# Minibinder recognition of an RNA 2',3'-cyclic phosphodiesterase

The target is the RNA 2',3'-cyclic phosphodiesterase of Glaciecola sp.

Target sequence: MRLFIGLGFSHQVLGQISTYRNKALLPDSKNVAVSNFHITLCFLGSIDNNRFHQLESLHEQLSQIQMQAFSLELDKSGYWAKPKIQFIAPSVEPLALINLQHTVQSVGLDLNFPIEKRPYRPHVTLQRKVNAPSVPLFQPNITCEFNTFSLYESVSGATGVKYIKRQTYPCAN

Starting binder: MSLTLEEIKEVSEAVKKKLGGKFGGFDVSDPWIREEVYMTYLEEMNGKDTTLETYAAFLIKEAEEQAQQ

Every structure here is computed, and every binding outcome is deduced from those structures rather than measured.

## 1. M39E + G47L

Binder M39, in helix 2, rests against target F4, H38 and Y163; loop residue G47 grazes target S156 and G157. The mutant is a poorer predicted binder than its parent, the starting design.

E39 pairs with target R2 and hydrogen-bonds to Y163, while L47 adds nothing. Binder S2 and L3 lose their hydrogen bonds to the target, which may outweigh the new salt bridge.

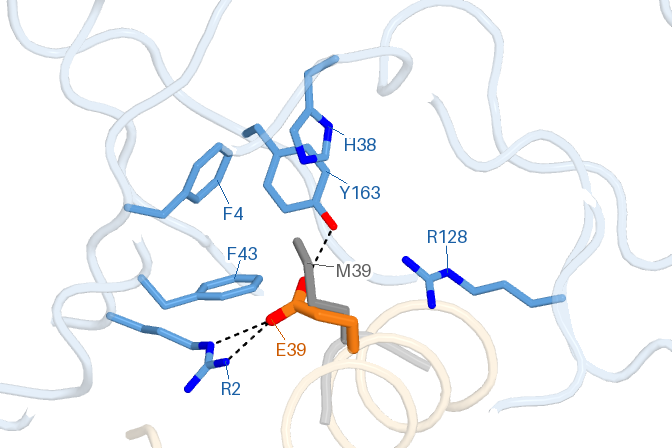
M39E near target R2, F43 and Y163, with the old side chain gray, the new one orange and target residues blue. In every panel, a dashed line is a polar contact in that particular model; the description keeps to bonds found in a majority of the models.

## 2. L5E + K9I + E43K

In helix 1, L5 lies on target F43, L44, G45, P114 and I115, and K9 pairs with target E116. In helix 2, E43 pairs with target R128. The modelled interaction gets much weaker.

No reliable complex emerges. Charging a hydrophobic contact and removing the salt bridges are all plausible causes.

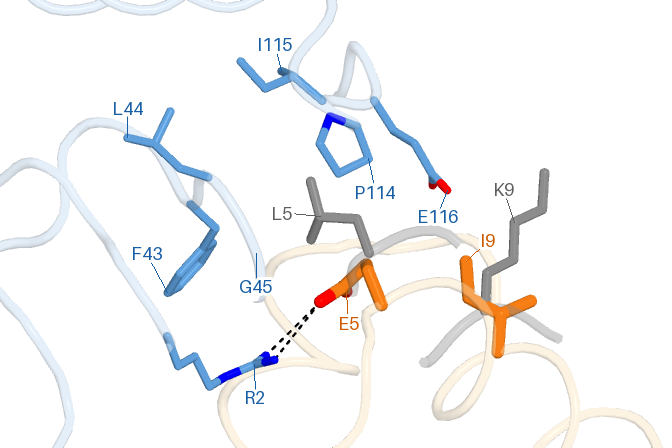
L5E and K9I with target F43, P114 and E116.

## 3. G25P + M39D

Loop residue G25 only brushes target K84, and M39 again starts against target F4, H38 and Y163. This mutant is a better predicted binder and becomes the parent.

P25 meets target K82, D39 pairs with target R2, and binder W32 gains target T40 and F43. Proline may stiffen the loop. Since E39 also reached R2, that salt bridge alone cannot explain the gain.

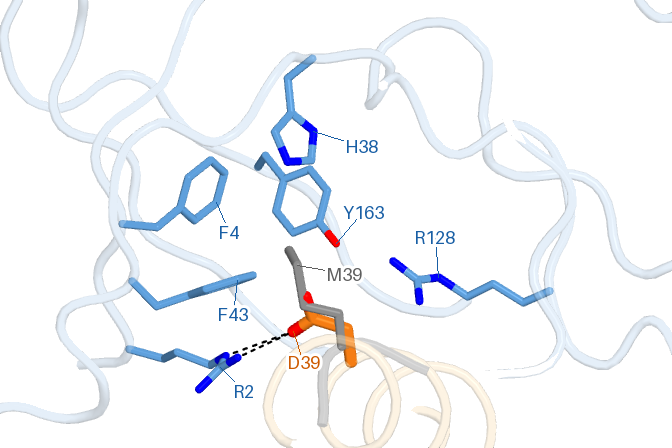
M39D beside target R2, F4, H38 and Y163.

## 4. L5I + D30W + T40D

L5 covers the target's F43–P114 patch, loop residue D30 pairs with target R121, and T40, in helix 2, hydrogen-bonds to target R128 and touches K129. Predicted binding falls sharply.

The binder has no dependable pose. Losing the D30 charge or the snug T40 contact seems likelier to blame than the conservative L5I.

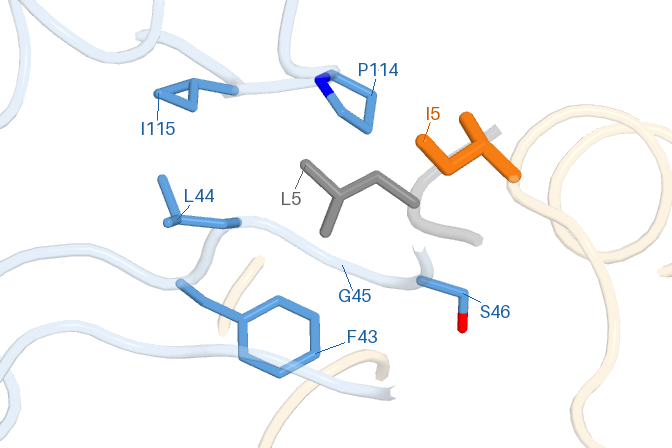
L5I among target F43, L44, G45 and P114.

## 5. L5G + W32Y + E44D

L5 sits on the same patch. In helix 2, W32 contacts target T40, F43 and Y120, and E44 pairs with target K129. The result is a far poorer predicted binder.

Y32 still touches target F43 and Y120, and D44 keeps the salt bridge. G5 makes only a backbone hydrogen bond to target S46, so lost hydrophobic packing is a likely cause.

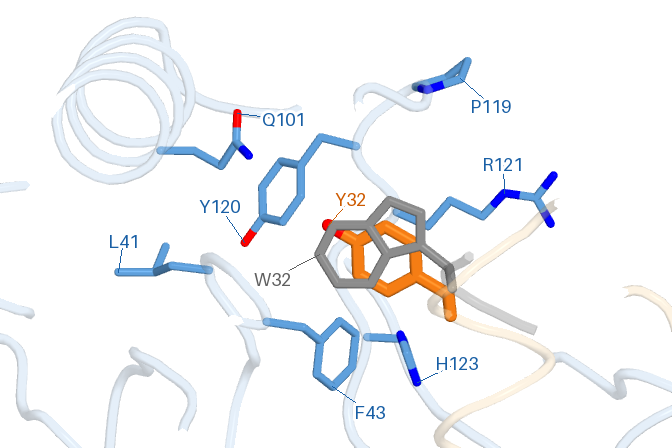
W32Y near target F43, Y120 and R121.

## 6. L5I + G21P + L52K

L5 touches target F43, L44, G45 and P114; G21, in a loop, and L52, in helix 3, have no lasting target contact. The modelled interaction gets stronger, and this mutant becomes the parent.

I5 retains target F43, G45 and P114, while P21 and K52 stay off the interface. Binder D27 gains a salt bridge to target R118. The benefit may be indirect, through the binder's fold, and cannot be assigned to one mutation.

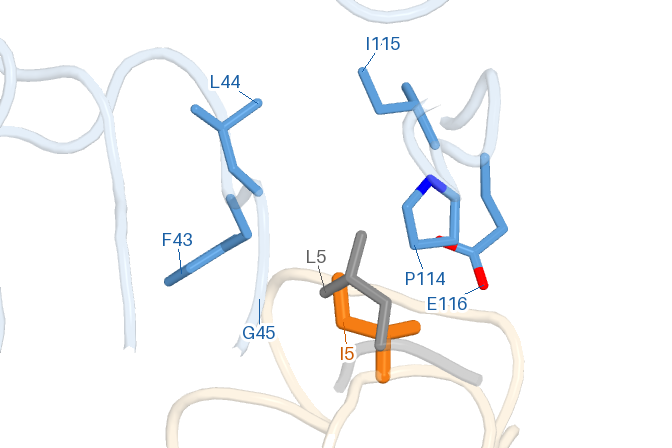
L5I against target F43, G45 and P114.

## 7. D27Y + E43I

Loop residue D27 pairs with target R118, and E43 now lies on target V161, hydrogen-bonding to its backbone. The modelled interaction weakens greatly.

Y27 moves to target K82, and I43 keeps only the packing on V161. Nonpolar surface apparently cannot replace the lost polar bonds.

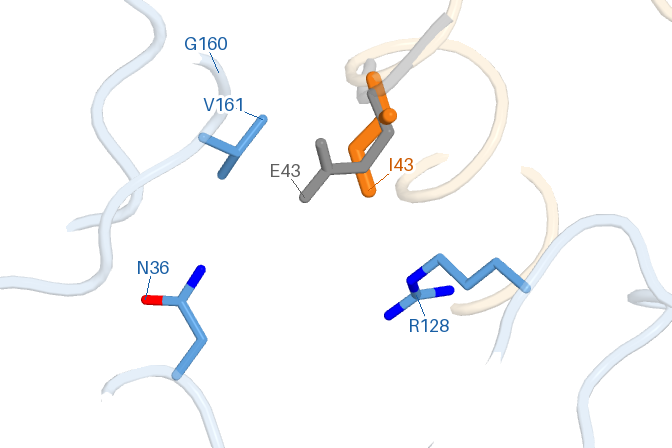
E43I with target R128, G160 and V161.

## 8. K9R + L42P

K9 pairs with target E116, while L42, in helix 2, skims target R2, S154, S156 and V161. This is a much poorer predicted binder.

Its placement is uncertain. Arginine preserves the charge, so suspicion falls on proline, which lacks the backbone NH a helix needs.

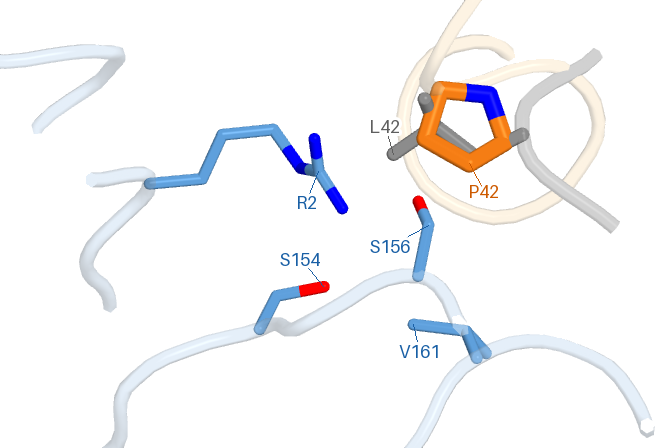
L42P near target R2, S154, S156 and V161.

## 9. E35M + T40V

E35, in helix 2, pairs with target R2 and touches F43; T40 hydrogen-bonds to target R128. Together the mutations make the modelled interaction far weaker.

M35 still touches target F43 and V40 still touches R128, but both polar bonds disappear. These sites seem to need polar groups as well as shape.

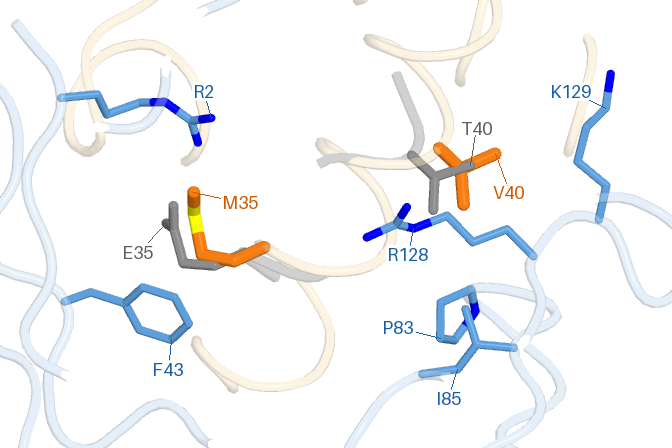
T40V and E35M with target R2, F43 and R128.

## 10. K9A + Q69N

K9 forms its salt bridge with target E116, and the terminal Q69 scarcely reaches target N131. The mutant is a poorer predicted binder.

Neither new residue keeps a contact. Since Q69 contributed so little, the missing salt bridge is the likelier cause.

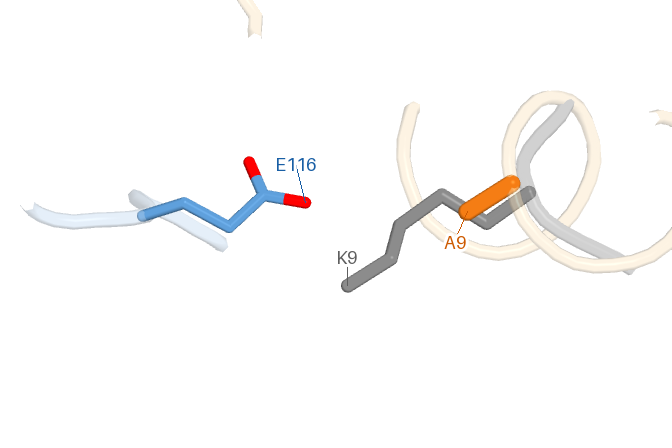
K9A opposite target E116.

## 11. I33V + E35K + N46F

I33, in helix 2, nestles among target W80, K82, P83 and R121. E35 pairs with target R2, and loop residue N46 grazes target G157–G160. Predicted binding drops steeply.

No convincing pose remains. Lysine facing target R2 would turn attraction into repulsion, though the other mutations may contribute.

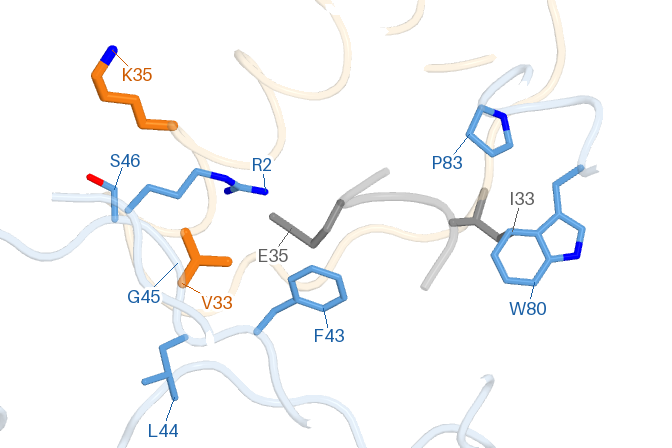
E35K and I33V laid onto the parent's pose, with target R2, F43, W80 and P83.

## 12. S2D + I5H

S2, near the binder's N-terminus, touches target R2 and hydrogen-bonds to S46; I5 covers target F43, G45 and P114. The modelled interaction gets weaker.

D2 shifts to target V155 and S156, and H5 keeps only G45. The more polar histidine probably suits this hydrophobic patch less well.

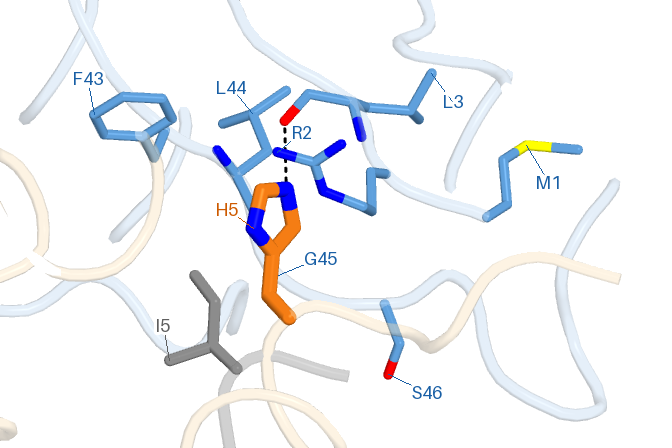
I5H near target F43, L44 and G45.

## 13. S29Y + T40W

Loop residue S29 lightly touches target E116 and R118, and T40 bonds to target R128. A far poorer predicted binder results.

Y29 remains peripheral. W40 lies on target P83, K84 and K129 without the R128 hydrogen bond, and binder E36 loses its packing on target H123. The bulky ring may displace helix 2.

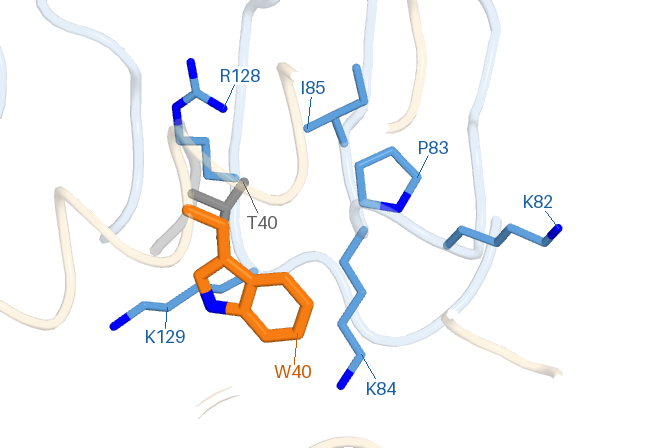
T40W among target P83, K84, R128 and K129.

## 14. I5V + E36L + E43K

I5 occupies its hydrophobic patch, and E43 bonds to target V161. E36, in helix 2, hydrogen-bonds to target H123 and T125 and pairs with R128. The modelled interaction becomes much weaker.

The complex cannot be placed with confidence. Leucine cannot sustain the E36 network, although E43K, also present in mutant 2, could be responsible.

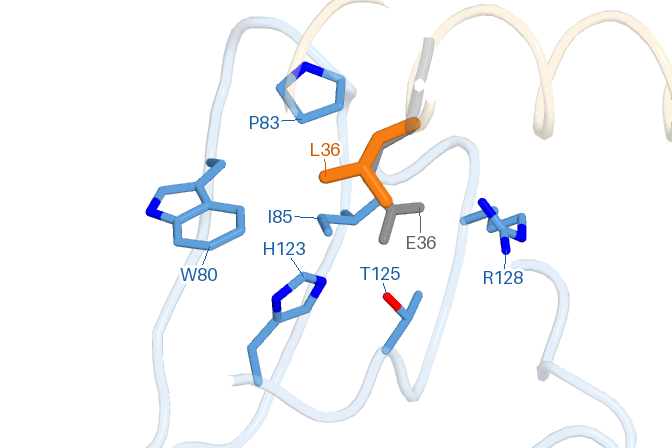
E36L facing target H123, T125 and R128.

## 15. W32L + D39Q + N46H

W32 contacts target T40, F43, Y120 and R121 and hydrogen-bonds to the P119 backbone. D39 pairs with target R2, and N46 skirts target G157–G160. The mutant is a poorer predicted binder.

L32 shifts toward target W80 and H123, Q39 bonds to target Y163, and H46 bonds to target A158. These contacts apparently fail to repay the lost ring and charge.

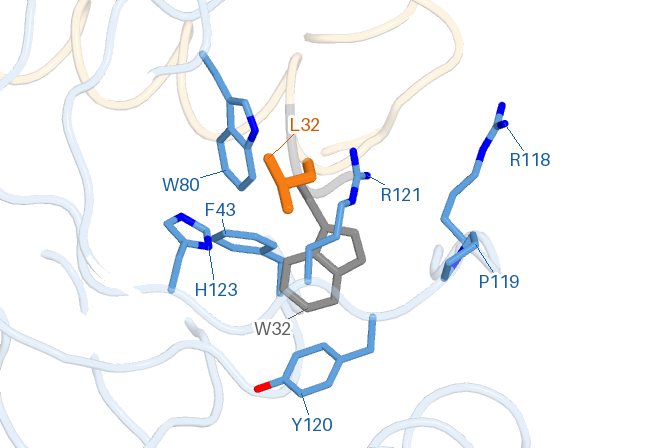
W32L with target F43, W80, Y120 and R121.

## What the predictions favor

The best design is mutant 6, a far better predicted binder than the start, with a confidently modelled interface. It carries L5I + G21P + G25P + M39D + L52K.

Final binder: MSLTIEEIKEVSEAVKKKLGPKFGPFDVSDPWIREEVYDTYLEEMNGKDTTKETYAAFLIKEAEEQAQQ

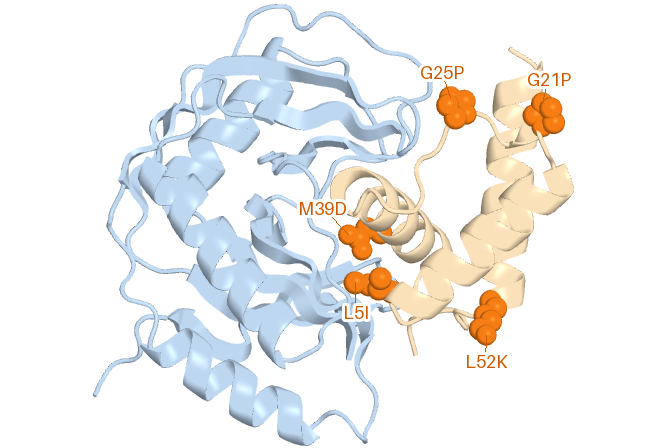
The final complex, target pale blue and binder pale orange, with side chains that differ from the start as orange spheres.

Because mutations always came in groups, preferences at single positions are inferences. Helix 2 carries most of the interface, and the predictions favor acidic side chains along it: E35 and D39 for target R2, E36 for target H123, T125 and R128, and E43 for the target V161 backbone. They also favor a small hydroxyl-bearing residue at binder position 40, a large aromatic at 32, and hydrophobic I33 against target W80 and P83.

Outside that helix, they favor isoleucine or leucine at binder position 5 for target F43 and P114, a positive charge at 9 for target E116, and aspartates at 27 and 30 for target R118 and R121. Proline is accommodated at loop positions 21 and 25.

The predictions disfavor proline within helix 2, lysine at 35 or 43, bulk at 40, glycine or polar residues at 5, and hydrophobic replacements for side chains that make salt bridges or hydrogen bonds.